The target is an AbiV family abortive infection protein from Alphaproteobacteria.

Target sequence: MIDEGQEGKFGPTGIAVMESAVTFGGALYGEATVVDFNSAFYHIVALLDDAAVLFERSSFNTSAFLAITAIEETAKAHVGLFRKGGDVAKRKGRDPLRDHKKKHQMGVLPTVFMGDRLTTVLGKDACVRLENEAQTDGFTTTREASLYCARLNGRFVTPRGAVTRARARELLLLAIETLDDSLVGYSSHTMAERGRIDMLFDRIASMSEDR

Starting minibinder sequence: SDDDDDDDLEILALAVAGAMLNKLKKKGYDFITIDDVFEIVEEVKDVTDVNDLIEKIKEITEEILIEIIKN

Modelled complex:
């Protein structure tokens, strides 16, 4: 196995998962490896870092877009650990990992249903609403409104103001926690970033919804 | 519903079971493996409601934890 070169030094949990022989990525990534999984993880961390910068400069629509994108990429990387190329070839319909709504379900539902830290910060009512949004078009609607200009009923609209500060903070915290729940733990590289991910969550959580 | 709906629920079950067991692994239960994820998914394969699926997986995960603490 082309491993992380240092795998024996980081503990057995990540190694045991990878040695249980899931091909990362399935059809979406081709012949993926644990190196490819770690690369996807670092890309998602970079998306969340950028979303946090945008949030701090009050670019809430763009921050929300990146947060939702990070959720989708997290779902792809996570479920990809358990799928092989042969499994994808047997499907009759479209792969759910190519469907925005399905990716929202696969990323969001695990975290909002059992996320103690997220519930403590956002409150139970918010987590119930997020659960409902993942099972409907809520994230898809927000994603589309957050970045794209459109003509609606003859009126040209831009995404400026489409996402409030409170909503952007909520989505960013959700995206960070989704990454932590779904990806941190599967390799020595993701475990090494655990403290950094916790600090990012805490930093955003310490910011007020209004200021 | 058709085969695509069943596959979508199986993939969701993988995501839910994976995240729950990964949380246990991060708490120090290092002997939990990917095979445990597949065992949970097989146990819930007949569940057709999303909320029931998630609750069932949570129950199974809690039973696993109870057996670990007992031993």
């Amino acid at each position: 196995m082309i491993d992380e070169g240092q795998e024996g030094k980081f503990g057995p949990t990540g190694i045991a998962v990878m040695e249980s022989a899931v091909t990362f990525g399935g059809a979406l990534y081709g012949e993926a490896t644990v190196v490819d999984f770690n690369s996807a993880f670092y890309h998602i961390v970079a998306l969340l870092d950028d979303a946090a910068v945008l949030f701090e400069r009050s670019s809430f629509n763009t921050s929300a877009f990146l947060a939702i994108t990070a959720i989708e990429e997290t779902a792809k990387a996570h479920v990809g650990l358990f799928r092989k190329g042969g499994d994808v070839a047997k499907r009759k319909g479209r792969d759910p990992l190519r469907d925005h709504k399905k990716k929202h379900q696969m990323g969001v539902l695990p975290t909002v249903f059992m996320g103690d830290r997220l519930t403590t910060v956002l409150g139970k009512d918010a987590c119930v609403r997020l659960e409902n949004e993942a099972q409907t078009d809520g994230f898809t609607t927000t994603r589309e409104a957050s970045l794209y200009c459109a003509r609606l009923n003859g009126r040209f609209v831009t995404p400026r103001g489409a996402v409030t500060r409170a909503r952007a903070r909520e989505l960013l915290l959700l995206a960070i926690e989704t990454l932590d729940d779904s990806l941190v733990g599967y390799s020595s590289h993701t475990m090494a970033e655990r403290g950094r991910i916790d600090m990012l969550f805490d930093r955003i959580a310490s910011m007020s919804e209004d200021r | 519903s058709d085969d695509d709906d069943d596959d979508d629920l199986e993939i969701l079950a993988l995501a839910v079971a994976g995240a729950m067991l990964n949380k246990l692994k991060k708490k120090g239960y290092d002997f939990i493996t990917i095979d445990d994820v597949f065992e949970i998914v097989e146990e819930v394969k007949d569940v057709t409601d999303v909320n029931d699926l998630i609750e069932k997986i949570k129950e199974i995960t809690e039973e696993i934890l109870i057996e670990i603490i007992k031993n």

All structures and binding effects described here are computed predictions, and none has been measured.

## Trial 1: D3Q/E55L

D3Q/E55L is predicted to be harmless but no improvement, so the starting design remains the baseline, the best design so far. Binder position 3, in helix 1, makes no lasting contact with the target as either residue. In helix 3, L55 lies against the target's F113 just as E55 does, which suggests that this contact needs side-chain carbons more than a charge.

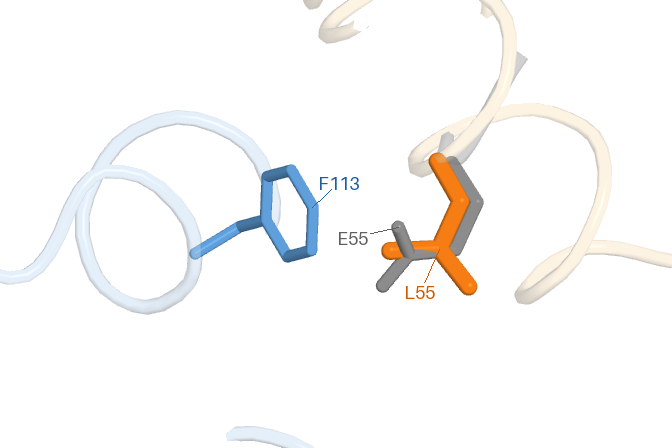
E55L beside target F113, with the old side chain in gray, the new one in orange and target residues in blue. Throughout, dashed lines are the polar contacts of just the one model drawn; the text counts only contacts that most of the models share.

## Trial 2: F38Y/I54V

F38Y/I54V performs on a par with the baseline in silico and is not kept. In binder helix 2, Y38 preserves the contact with target F82 and adds a hydrogen bond to its backbone. In helix 3, the shorter V54 still touches target F113 but no longer reaches L109. The gain and loss may cancel, or both may matter little.

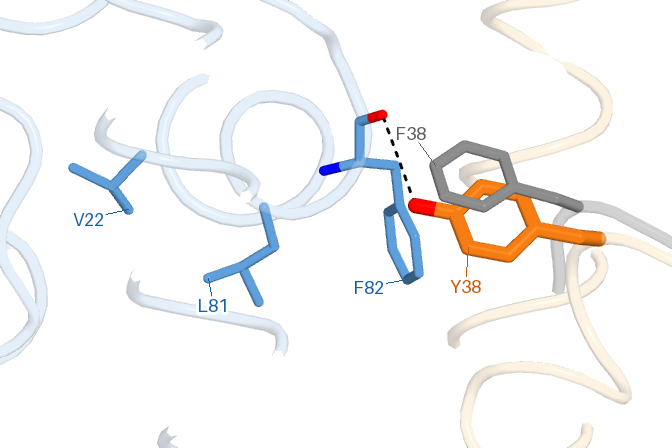
F38Y with target V22, L81 and F82.

## Trial 3: D3N/D4N

Predicted binding is essentially unchanged by D3N/D4N, and the baseline stands. Both mutations remove a negative charge from the start of binder helix 1. Position 3 still has no stable partner, while N4 gives up the hydrogen bond from D4 to the backbone of target G93 and only grazes R94. At this stage, that bond appears dispensable.

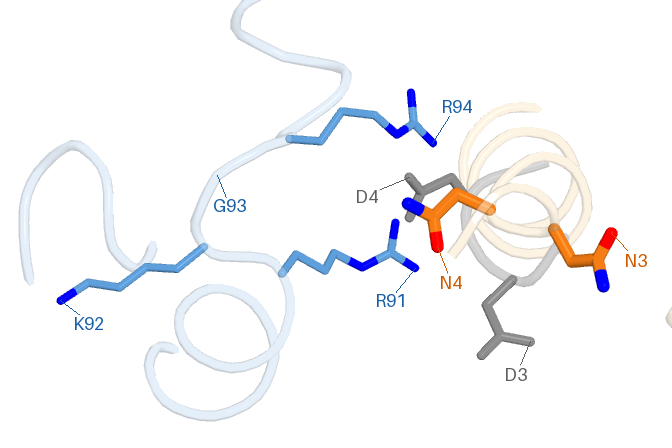
D3N and D4N near target R91, K92, G93 and R94.

## Trial 4: D7E/K58R

D7E/K58R outperforms the baseline in silico, and both mutations are carried forward. In binder helix 1, E7 keeps the salt bridge to target R91, and the binder's D4 now takes over packing against that arginine. In helix 3, R58 rests on target F113, which K58 only brushes. Each mutation keeps its charge while extending its reach, and either could account for the gain.

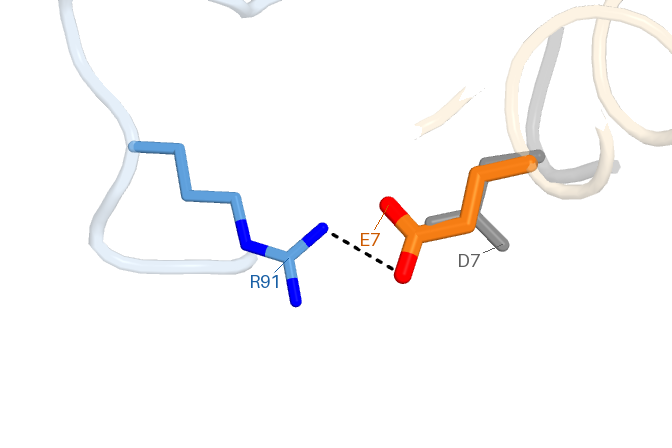
D7E and target R91.

## Trial 5: A15H/V50L

The A15H/V50L variant is a much poorer predicted binder and is discarded. In binder helix 1, A15 sits against target M106. The larger H15 also touches A75, H78 and V79, and hydrogen-bonds to H78 and the M106 backbone. In helix 3, position 50 remains at the edge of the interface.

Despite the new contacts, the binder shifts on the target. Its K23 gains a salt bridge to target E177, but its E7 loses the bridge to R91, and its I11 leaves P96 and M106. The histidine may be too bulky to fit without displacing the helix, although V50L could contribute.

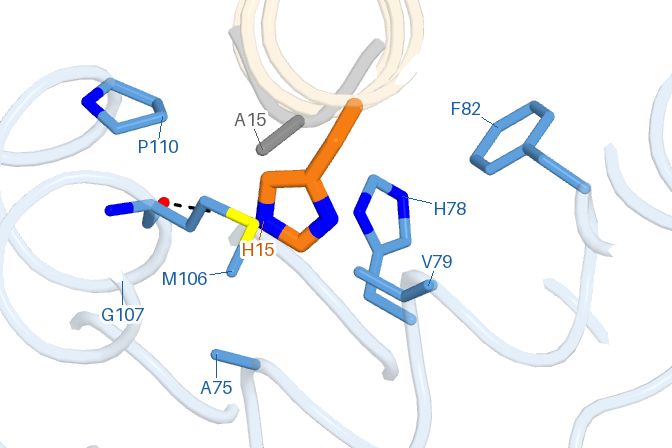
A15H among target A75, H78, V79, F82, M106 and P110.

## Trial 6: L14Y/K23R

L14Y/K23R is predicted to be helpful, and the variant becomes the baseline. Both positions lie in binder helix 1. Y14 replaces a leucine against target F82, offering an aromatic ring to an aromatic partner. R23 retains the lysine's contact with target M114 and its salt bridges to D116 and D181, and adds a bridge to E177. The broad guanidinium group plausibly suits this acidic cluster, but the two mutations share the credit.

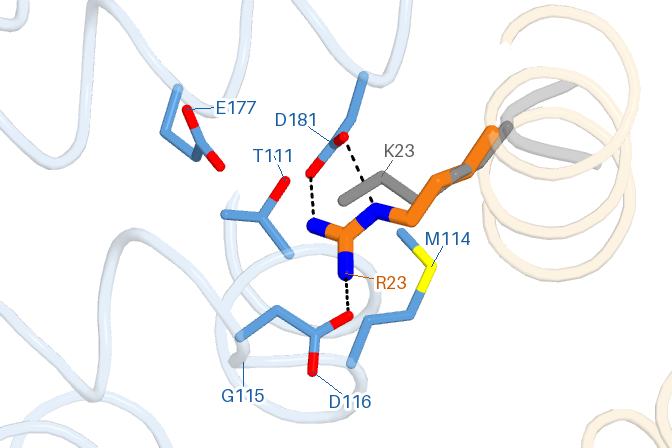
K23R with target M114, D116, E177 and D181.

## Trial 7: N22H/K26W

With N22H/K26W, the design underperforms badly in silico, and neither mutation is retained. In binder helix 1, N22 hydrogen-bonds to the backbone of target D181 and V184 and lies against Y186. H22 bonds to the D180 and V184 backbone instead and loses Y186.

The change at position 26 is more drastic. Binder K26 forms a salt bridge with target D180, hydrogen-bonds to the D180 and V184 backbone, and contacts M191 and R194, whereas W26 merely leans on D180. Losing this charged anchor probably hurts, though its effect cannot be separated from that of N22H.

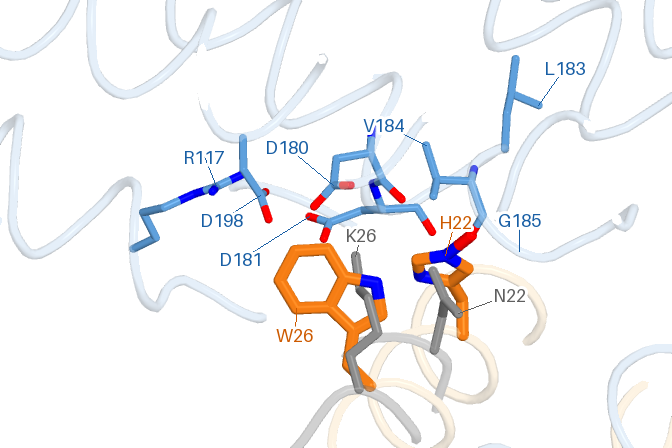
N22H and K26W near target D180, D181, V184 and G185.

## Trial 8: D8E/N22S

D8E/N22S is predicted to be very harmful, leaving the baseline in place. In binder helix 1, D8 forms salt bridges with target R91 and K102. The longer E8 keeps K102 and touches P96 but loses R91, and the binder's nearby D4 also loses contacts with R91 and K92.

Further along the helix, S22 keeps the hydrogen bond to the target's V184 backbone but reaches neither D181 nor Y186. Both replacements of N22 accompany large predicted losses, suggesting that its length and amide group fit this site, although neither is tested alone.

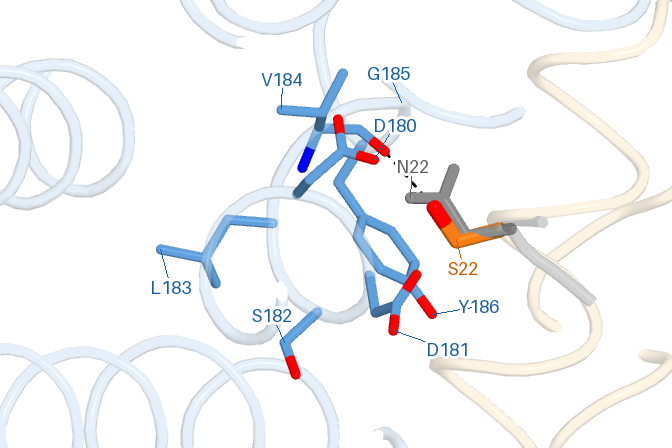
N22S beside the target segment from D180 to Y186.

## Trial 9: A15V/F31Q

A15V/F31Q yields a better predicted binder and is adopted as the baseline. In binder helix 1, V15 extends the alanine's contact with target M106 to H78 and V79. Position 31, in a binder loop, has no persistent target contact before or after. Nearby, binder D4 gains a salt bridge to target R91, while binder I11 loses touch with R83 and P96.

Valine probably fills a space that alanine leaves open and histidine overfills. An indirect effect of F31Q cannot be excluded.

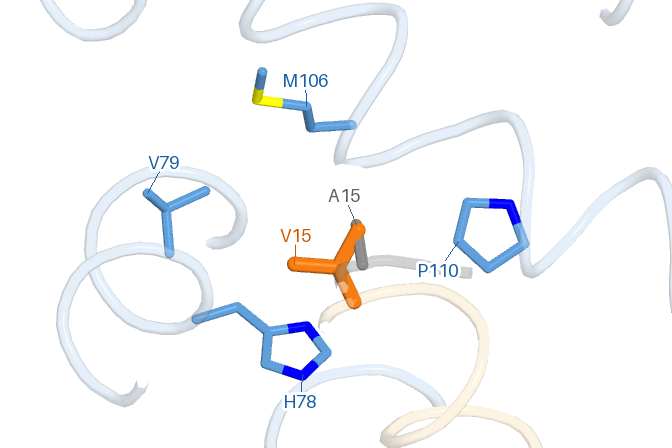
A15V with target H78, V79, M106 and P110.

## Trial 10: A19S/R58E

In silico, A19S/R58E roughly matches the baseline and is not carried forward. In binder helix 1, S19 keeps the alanine's contact with target D181, adds a hydrogen bond to its backbone and touches P110. In helix 3, E58 rests on target F113 as R58 does, despite the reversed charge. Unless the effects offset each other, position 19 accepts a small polar residue and position 58 needs no positive charge.

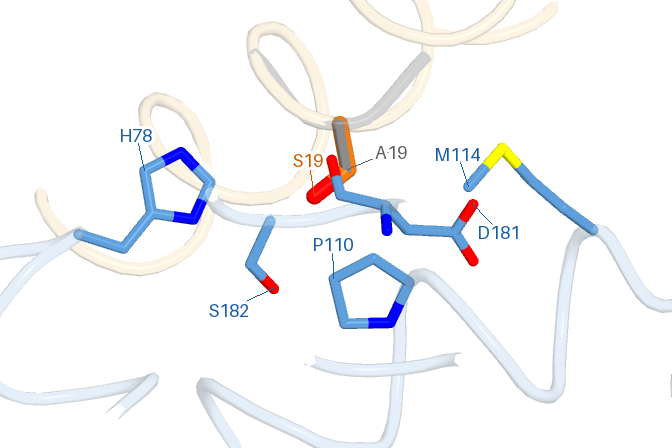
A19S among target H78, P110, M114, D181 and S182.

## Trial 11: I34K/V50T

The pair I34K/V50T is predicted to be neutral, so the baseline is unchanged. In binder helix 2, I34 touches target F82 and Y186, while K34 keeps only Y186, presumably through the hydrocarbon part of its side chain. In helix 3, T50 skims target L109 and Q135 just as V50 does. Neither position seems to require a strictly hydrophobic residue.

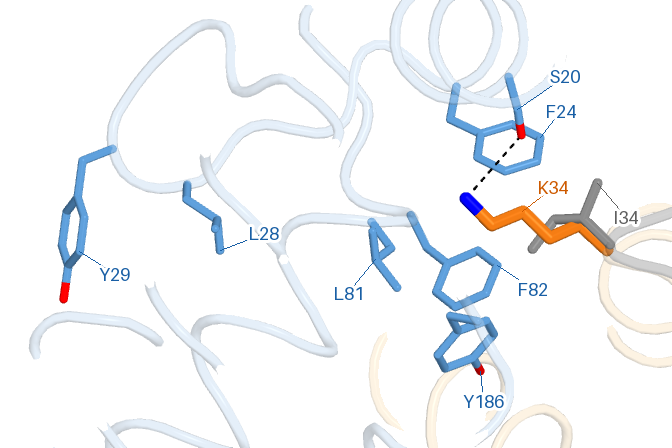
I34K near target L81, F82 and Y186.

## Trial 12: D4E/E7F

D4E/E7F underperforms in silico and is dropped. By now, D4 in binder helix 1 forms a salt bridge with target R91 and hydrogen bonds with the backbone from R91 to G93. E4 keeps only the salt bridge. F7 packs against target R91 and P96 but cannot replace the salt bridges from E7 to R83 and R91, and binder E10 also loses its bridge to K84. This basic region appears to favor charge pairing over added hydrophobic surface.

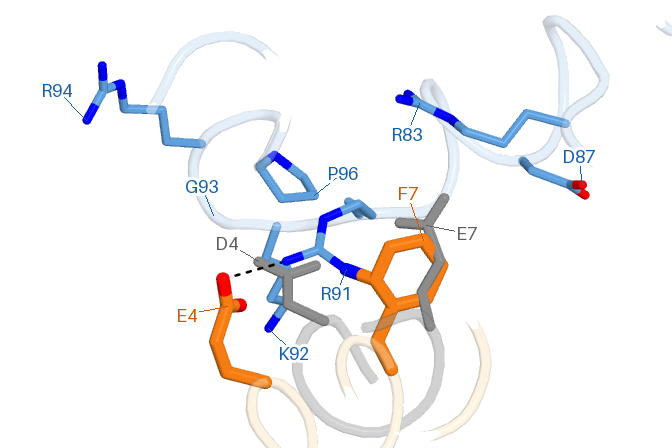
D4E and E7F with target R83, R91, K92, G93 and P96.

## Trial 13: D4N/A19N

A far poorer predicted binder results from D4N/A19N, and the baseline is retained. In binder helix 1, N4 still touches target R91 but loses the aspartate's salt bridge and hydrogen bonds. N19 keeps the contact with target D181, adds P110 and hydrogen-bonds to H78, while binder E10 loses its bridge to K84.

D4N is tolerated in trial 3, but D4 does less in that earlier design. The loss here may reflect its expanded role, crowding by N19, or both.

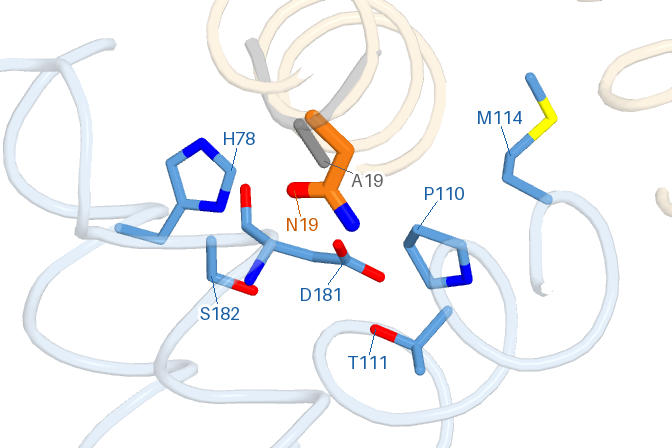
A19N among target H78, P110, M114, D181 and S182.

## Trial 14: Y14F/D35P

Y14F/D35P is predicted to be harmful and is set aside. In binder helix 1, F14 lies against target F82 as Y14 does, and position 35 in helix 2 has no regular target contact either way. Elsewhere, binder D4 and E10 lose their salt bridges to target R91 and K84. Contacts at the mutated positions do not explain the result. Proline may disturb helix 2, or the tyrosine hydroxyl may matter indirectly.

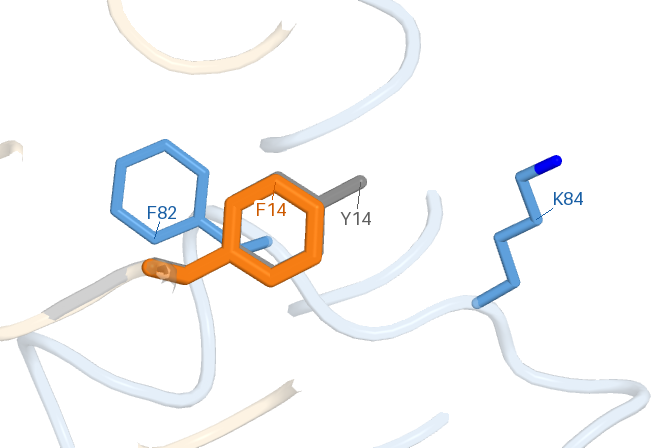
Y14F beside target F82 and K84.

## Trial 15: E10K/A19V

The E10K/A19V variant underperforms the baseline in silico and is not adopted. In binder helix 1, K10 has no steady target contact. The mutation ends an unfavorable approach to target D87 but also removes the salt bridge to K84. V19 adds a contact with target P110, while binder R23 loses its hydrogen bond to the G115 backbone. The lost salt bridge could be responsible, as could the added bulk at position 19, where serine is tolerated but asparagine also accompanies a loss.

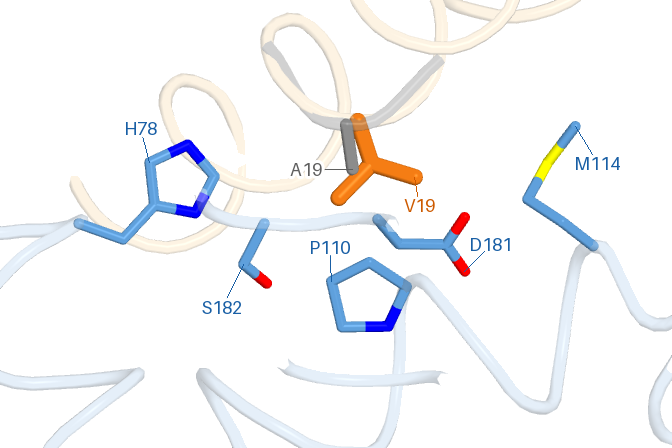
A19V among target H78, P110, M114, D181 and S182.

## The final design

The best design is the baseline from trial 9, carrying D7E/L14Y/A15V/K23R/F31Q/K58R. It is a far better predicted binder than the starting design, and its interface is modelled with confidence.

Final sequence: SDDDDDEDLEILAYVVAGAMLNRLKKKGYDQITIDDVFEIVEEVKDVTDVNDLIEKIREITEEILIEIIKN

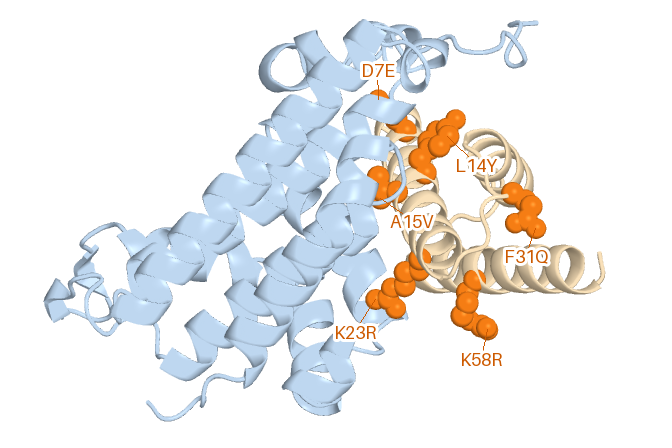
The final complex, with the target in pale blue, the binder in pale orange and side chains that differ from the start as orange spheres.

## What the target wants

The predictions favor a binder whose first helix is acidic at one end, hydrophobic in the middle and basic at the other. Binder D4, E7, D8 and E10 pair with the basic region formed by target R83, K84, R91 and K102. Length appears to matter as well as charge, with aspartate favored at positions 4 and 8 and glutamate at 7.

In the middle, binder I11 and V15 cover target V79 and M106, Y14 meets F82, and V16 and M20 cover P110, F113 and M114. Position 15 seems best served by a compact hydrophobic side chain, and position 19 by one as small as alanine or serine. At the far end, the predictions favor N22 for bonding to the target backbone, R23 for target E177 and D181, and K26 for D180.

Binder helices 2 and 3 add packing around target F82 and F113, and positions 34, 38, 54, 55 and 58 tolerate the replacements tried. Because mutations come in pairs, individual preferences remain inferences. The predictions argue against a bulky residue at position 15, anything larger than serine at 19, replacing N22 or K26, proline at 35, and trading the first helix's salt bridges for aromatic contacts.